The helical face of this target, a putative ModE-family transcriptional regulator from Chthoniobacter, poses a mixed chemical problem. Small and greasy side chains lie among polar and charged ones, so a binder must cover nonpolar surface without stranding groups that need water or a hydrogen-bond partner. Here the binder was a nanobody. All structures and changes in binding were predicted computationally, and none was confirmed by measurement.

Target sequence: MTEPTLKVRVRIMNDEQIAFGPGKAQLLESLLATGSLNRTASLMKMSYVKALSLARTMNEQFAQPLVELARGGKQGGGTHVTELGRKVLAEYQAMADATEKAARPSWLRLRKLLRA

Starting nanobody: DVQLVESGGGLVQPGGSLRLSCAASGRTFGILLMGWFRQAPGKEREFVVAISGFGLTLDAVSLEGRFTISRDNAKNTVYLQINSLRPEDTAVYYCASAYNIRGGDYLAASDYDYWGQGTLVTVSS

The predicted pose of the binder on its target:
């Protein structure tokens, strides 16, 4: 028997485009952990082309790149999260945490209404 | 300033299952990874599995998917579900947390900032 959990997903929108959200946050987390876009694609269960597109569209939403995309690294790495990328991830984490904390009282009451 | 307390260890039979818990307290904002390591008697501490703040999991391939991590952010707790237990899984299991991973080597214990005291899992032979 599994207990229900709350997942809070915050999306920052620029017009109709997602400027930043859970997928791009996971992209940064994986690049910080691995330094490799190839391994990131595997960990996120997507194609390399899709992971590259996600990284490029993310960079386009900010004044400076959040990741530096390497060309032909021999270690399978060479993609790096910039200092701006680290700052954006940190502020997004703070925002997500604050949102989840604010929702907690209502979540606890809702949880009791869910099927066991 | 993060405190990690593991629980759920004990004696189990081969083929059984066990769920370990790790409750985190203190400053939990900014943690990149929460993970599990284990150390068998006479062996080096080894990486088992980790989960990022936004739910990305990082598994040790050699463990054949028998170890599943999950987290409940509302409780500041991570869980390790261990299935199909084998005698070689006997070890002290440690919860660890990391704010930063440098050099992309998340498998290294030295990259984790805070550690719990461990919980013993014994699989009878």
């Amino acid at each position: 028997m599994t207990e229900p959990t709350l997942k809070v997903r915050v999306r920052i929108m620029n017009d109709e485009q997602i400027a930043f959200g859970p997928g791009k946050a996971q992209l940064l987390e994986s690049l910080l952990a691995t330094g490799s876009l190839n391994r990131t694609a595997s960990l996120m269960k997507m194609s390399y082309v899709k992971a590259l597109s996600l990284a490029r569209t993310m960079n386009e939403q900010f004044a400076q790149p959040l990741v530096e995309l390497a060309r032909g690294g021999k270690q399978g790495g060479g993609t790096h999260v910039t200092e701006l990328g680290r700052k954006v991830l940190a502020e997004y984490q703070a925002m997500a945490d604050a949102t989840e904390k604010a929702a907690r009282p209502s979540w606890l009451r809702l949880r009791k209404l869910l099927r066991a | 300033d993060v405190q990690l307390v593991e629980s759920g260890g004990g004696l189990v039979q081969p083929g059984g299952s066990l769920r370990l818990s790790c409750a985190a307290s203190g400053r939990t904002f900014g943690i990149l990874l929460m993970g599990w390591f284990r150390q068998a008697p006479g062996k080096e501490r080894e990486f088992v599995v980790a989960i990022s703040g936004f739910g990305l999991t990082l598994d040790a391939v050699s463990l054949e998917g028998r170890f599943t991590i999950s987290r409940d952010n509302a409780k500041n707790t991570v869980y390790l579900q261990i299935n199909s237990l084998r005698p070689e899984d006997t070890a002290v299991y440690y919860c660890a947390s990391a704010y930063n991973i440098r050099g992309g080597d998340y498998l290294a214990a030295s990259d984790y900032d805070y550690w719990g005291q461990g919980t013993l899992v014994t699989v009878s032979s």

Numbering runs sequentially along each chain, without an antibody scheme. A script chose each mutant's replacements and made them in the parent, the best design up to then.

## Mutant 1: L58->R

Binder L58, in CDR2, rested on target A33 and L43. Judged against the parent, L58->R conferred diminished predicted binding. No reliable pose emerged, but a charged group probably suited this nonpolar patch poorly.

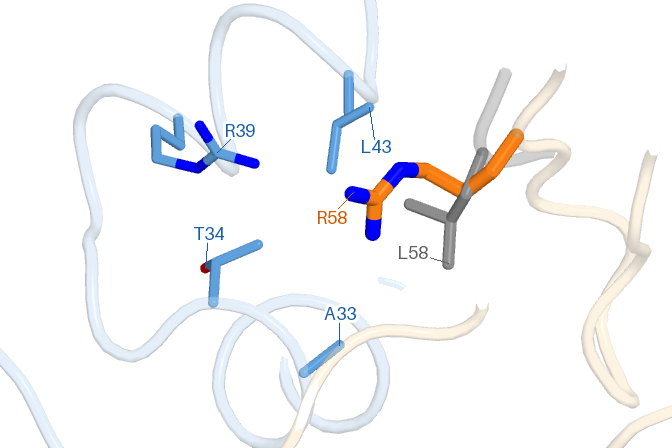
L58->R near target A33, T34, R39 and L43, with the old side chain gray, the new one orange and target residues blue. Here and below, any dashes link polar atoms that lie close in one sampled model; some don't hold up in repeat predictions, and the text doesn't count them.

## Mutant 2: L56->A/D105->L

L56 in CDR2 lay against target S30 and L43, while D105 in CDR3 only grazed target A33. The pair made the nanobody a much poorer predicted binder. The model could not place it confidently. Lost leucine packing is a plausible cause, though neither replacement was tested alone.

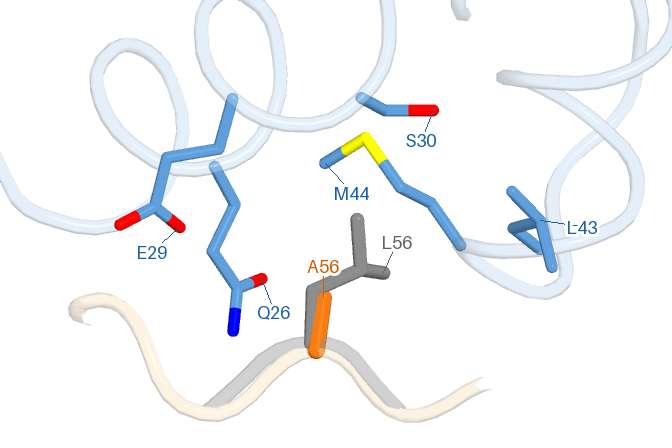
L56->A, laid onto the parent's pose, near target Q26, S30, L43 and M44.

## Mutant 3: F29->K/L56->N

F29 in CDR1 touched target A94, and L56 again started against target S30 and L43. Together the replacements gave a severely compromised predicted affinity. The pose was again uncertain. Both traded nonpolar side chains for polar ones, and their effects could not be separated.

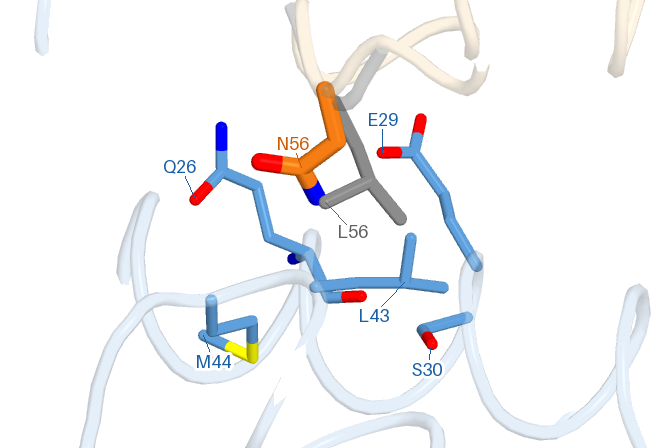
L56->N, laid onto the parent's pose, near target Q26, S30, L43 and M44.

## Mutant 4: G53->L

G53 in CDR2 hydrogen-bonded to target E29 through its backbone. G53->L conferred greatly improved predicted binding, and this mutant became the parent.

Leucine kept that bond and leaned on target Q93, apparently filling space that glycine left empty. Nearby, binder G30 gained a backbone bond to target Q93, binder L32 reached target A33, and binder L56 shifted from target L43 to Q26.

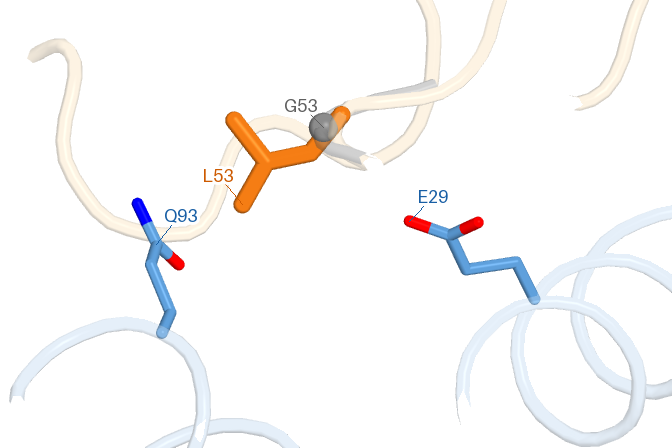
G53->L beside target E29 and Q93.

## Mutant 5: F29->V/L32->I

In CDR1, F29 covered target Q93 and A94, and binder L32 met target E29, L32 and A33. The two replacements made a much poorer predicted binder.

V29 only brushed target D97 and K101, I32 lay on target Q93 instead, and binder G30 lost its backbone bond. The loop seemed to have shifted, though either replacement could have been responsible.

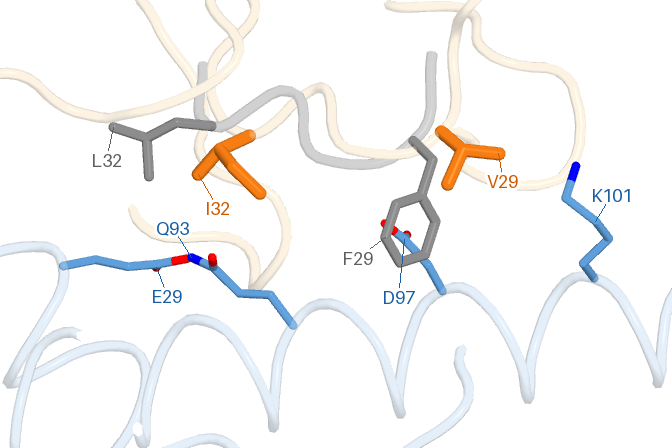
F29->V/L32->I near target E29, Q93, D97 and K101, with the parent laid onto the new pose.

## Mutant 6: F54->I

F54 in CDR2 nestled among target A25, E29, L89, Y92, Q93 and A96, its backbone bonding to target Q26 and E29. With F54->I, predicted affinity was badly compromised. No dependable pose remained. A shorter, branched side chain presumably could not fill the space occupied by the flat ring.

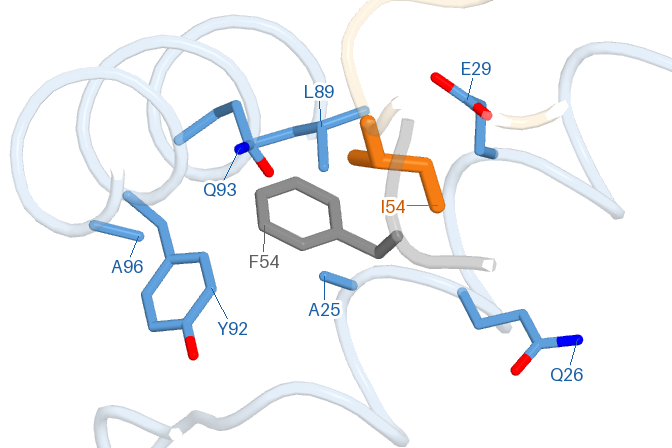
F54->I among target A25, Q26, E29, L89, Y92, Q93 and A96.

## Mutant 7: S52->T

S52 in CDR2 touched and hydrogen-bonded to target E29. S52->T conferred improved predicted binding and was carried forward.

Threonine made the same contacts, so these do not explain the gain. Its extra methyl may have steadied the hydroxyl.

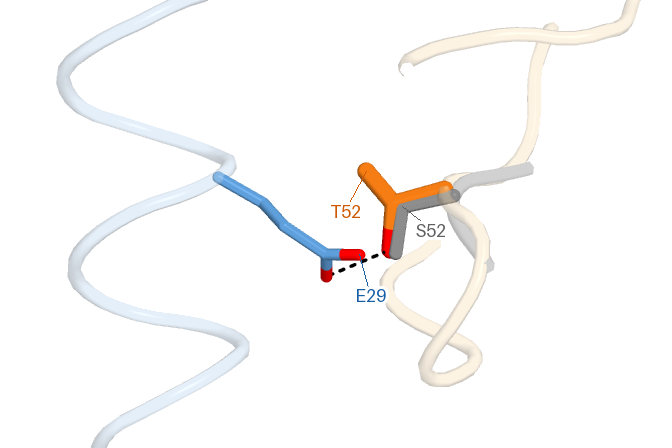
S52->T beside target E29.

## Mutant 8: F29->S

Binder F29 still lay over target Q93 and A94. Relative to the parent, F29->S made an equivalent predicted binder, and it was not kept.

Serine found no lasting contact, binder G30 lost its backbone bond, and binder F54 left target L89. The ring at 29 therefore looked dispensable, casting suspicion, without proof, on the accompanying replacements in mutants 3 and 5.

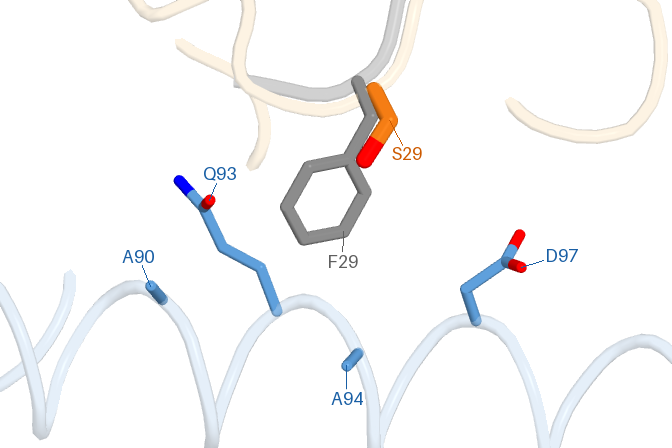
F29->S near target A90, Q93, A94 and D97.

## Mutant 9: L56->Q

Binder L56 now sat against target Q26, S30 and M44. L56->Q gave a compromised predicted affinity.

Glutamine retained target Q26 and M44 and bonded to the backbone of target L43, but left S30. The new bond probably did not repay the cost of taking an amide out of water. This fits a preference for leucine over the smaller or more polar residues tried here.

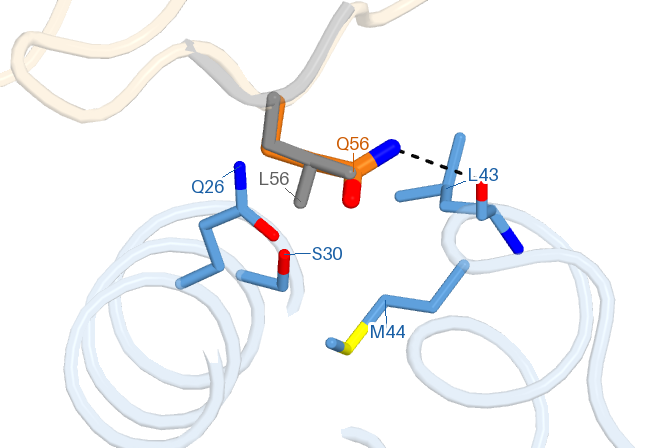
L56->Q near target Q26, S30, L43 and M44.

## Mutant 10: Y106->L

Y106 in CDR3 rested on target T34 and L43. Y106->L conferred sharply diminished predicted binding.

Leucine merely skimmed target A33. Other contacts rearranged, and binder L53 lost its backbone bond to target E29, suggesting that tyrosine's broad ring helped seat the whole nanobody.

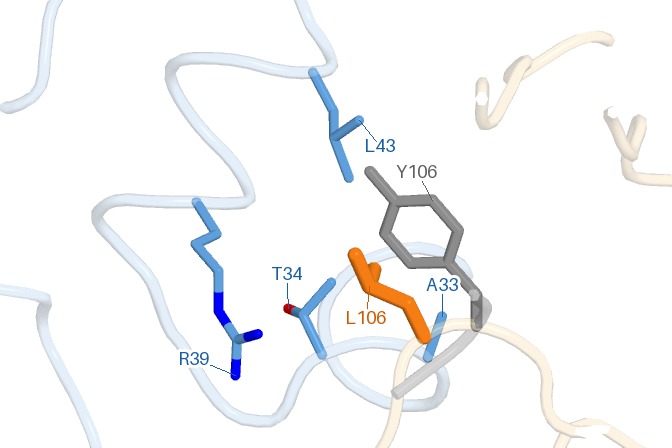
Y106->L near target A33, T34, R39 and L43.

## Mutant 11: T57->I/A108->S

T57 in CDR2 scarcely reached target L43, and A108 in CDR3 had no persistent contact. The pair made an equivalent predicted binder, so the parent stayed.

Both positions remained peripheral, which probably explains the tolerance. A new hydrogen bond from binder N100 to target R86 brought no evident benefit.

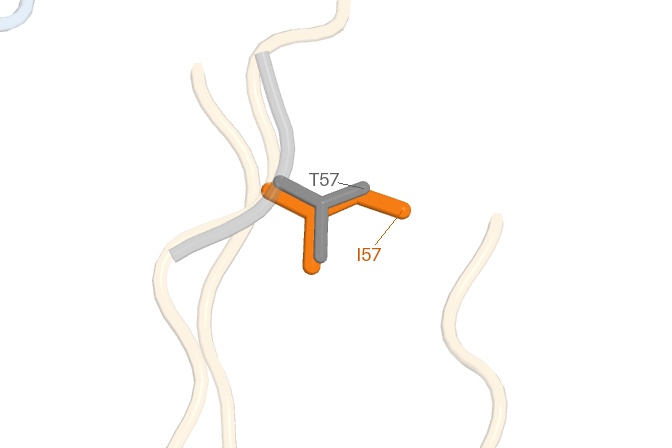
T57->I, with no target residue close enough to draw.

## Mutant 12: L53->R/D111->S

Binder L53 lay on target Q93 and bonded through its backbone to target E29, while D111 in CDR3 made no steady contact. Predicted affinity improved, and both replacements passed into the parent.

Arginine preserved leucine's contacts and added salt bridges to target D97 and E100, although binder G30 lost its backbone bond. S111 stayed clear of the target. The bridges are the likelier explanation, but removing a negative charge near an acidic surface could also have helped.

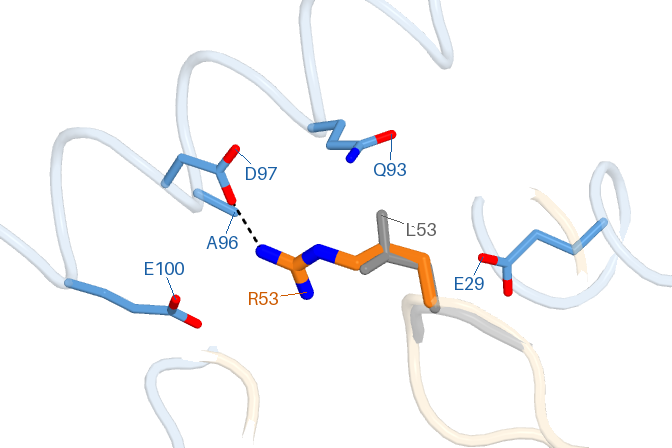
L53->R near target E29, Q93, A96, D97 and E100.

## Mutant 13: L32->Y/Y106->R

Binder L32 contacted target E29, L32 and A33, and binder Y106 contacted target T34. The pair conferred greatly diminished predicted binding.

Y32 touched target E29 and bonded to its backbone but gave up the nonpolar neighbours. R106 moved to target A33, which binder I101 left. Disrupted packing around that alanine may have been the cost, with neither replacement isolated.

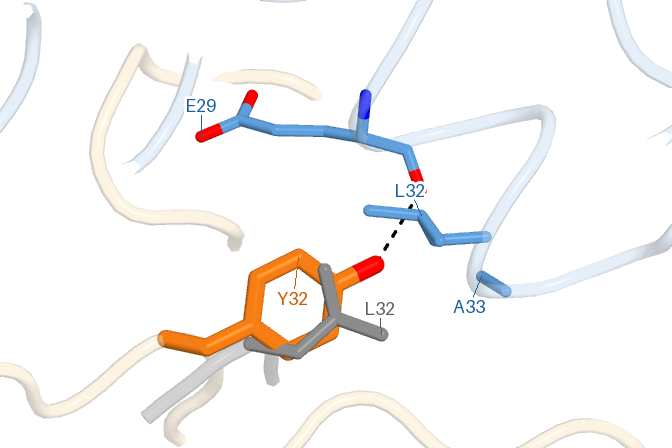
L32->Y near target E29, L32 and A33.

## Mutant 14: L107->E/A109->P

Neither L107 nor A109, both in CDR3, engaged the target consistently. Replacing them made an equivalent predicted binder, which was not retained.

The new residues also stayed off the target, probably leaving room for a charge and a proline. Binder L56 regained target L43 without apparent effect.

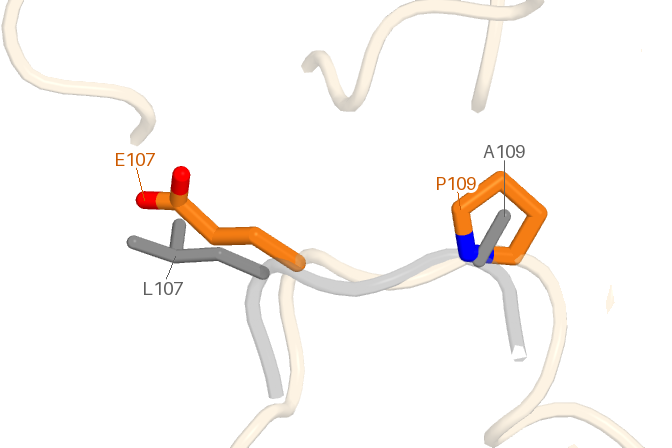
L107->E/A109->P, with no target residue close enough to draw.

## Mutant 15: T52->I

Binder T52 touched and hydrogen-bonded to target E29. T52->I gave a heavily compromised predicted affinity.

Isoleucine spread over target E29, S30 and A33 but had no hydroxyl to offer. Binder R53 also lost its backbone bond to target E29 and its bridge to E100. Extra bulk beside a carboxylate deprived of partners is a likely cause.

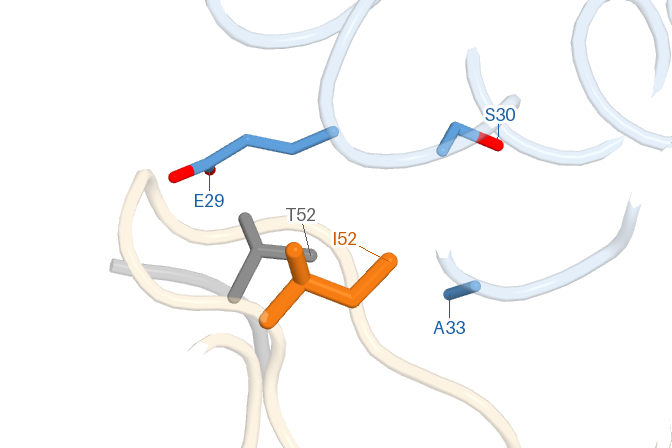
T52->I near target E29, S30 and A33.

## Mutant 16: L32->W

Binder L32 again began against target E29, L32 and A33. L32->W conferred diminished predicted binding.

Tryptophan kept target E29 and A33 but lost target L32, while binder F29 left target Q93. Along with the isoleucine and tyrosine mutants, this suggests that leucine's shape mattered more than added bulk.

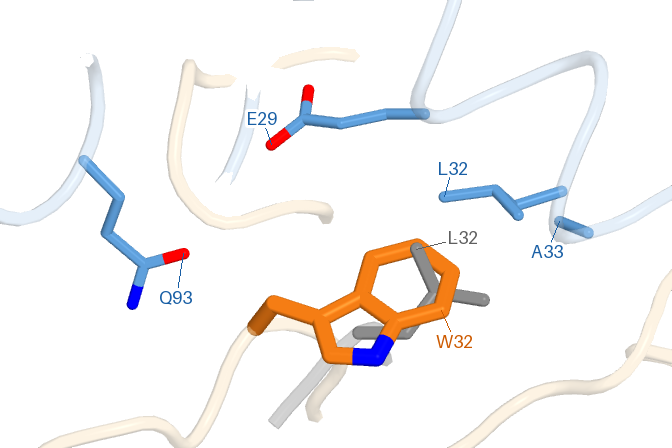
L32->W near target E29, L32, A33 and Q93.

## What the target wants

The best design was mutant 12, carrying S52->T/G53->R/D111->S relative to the start. It was predicted to bind far better than the starting nanobody, with a confidently modelled interface.

Final nanobody: DVQLVESGGGLVQPGGSLRLSCAASGRTFGILLMGWFRQAPGKEREFVVAITRFGLTLDAVSLEGRFTISRDNAKNTVYLQINSLRPEDTAVYYCASAYNIRGGDYLAASSYDYWGQGTLVTVSS

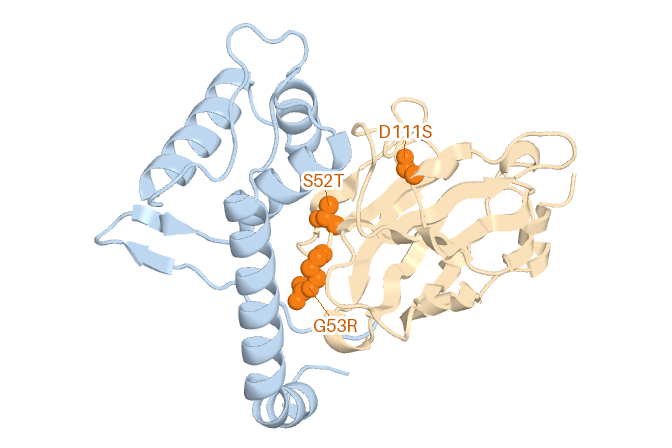
The final complex, with the target pale blue, the binder pale orange and side chains that differ from the start as orange spheres.

The predictions favor an interface centered on CDR2. They call for a small hydroxyl side chain at binder 52, preferably threonine, to engage target E29 alongside the backbone of binder 53 and 54. Position 53 does best with a long side chain over target Q93, apparently arginine reaching D97 and E100. Phenylalanine at 54 fills the hollow lined by target A25, L89, Y92 and A96.

Around this core, the models favor leucines at binder 32, 56 and 58 and tyrosine at 106, covering target L32, A33, T34, L43 and M44. Binder 29, 57 and 107 to 109 appear more forgiving. The predictions argue against removing the hydroxyl at 52 or the rings at 54 and 106, enlarging 32, or putting polar groups at 56 and 58, even when a new hydrogen bond is on offer.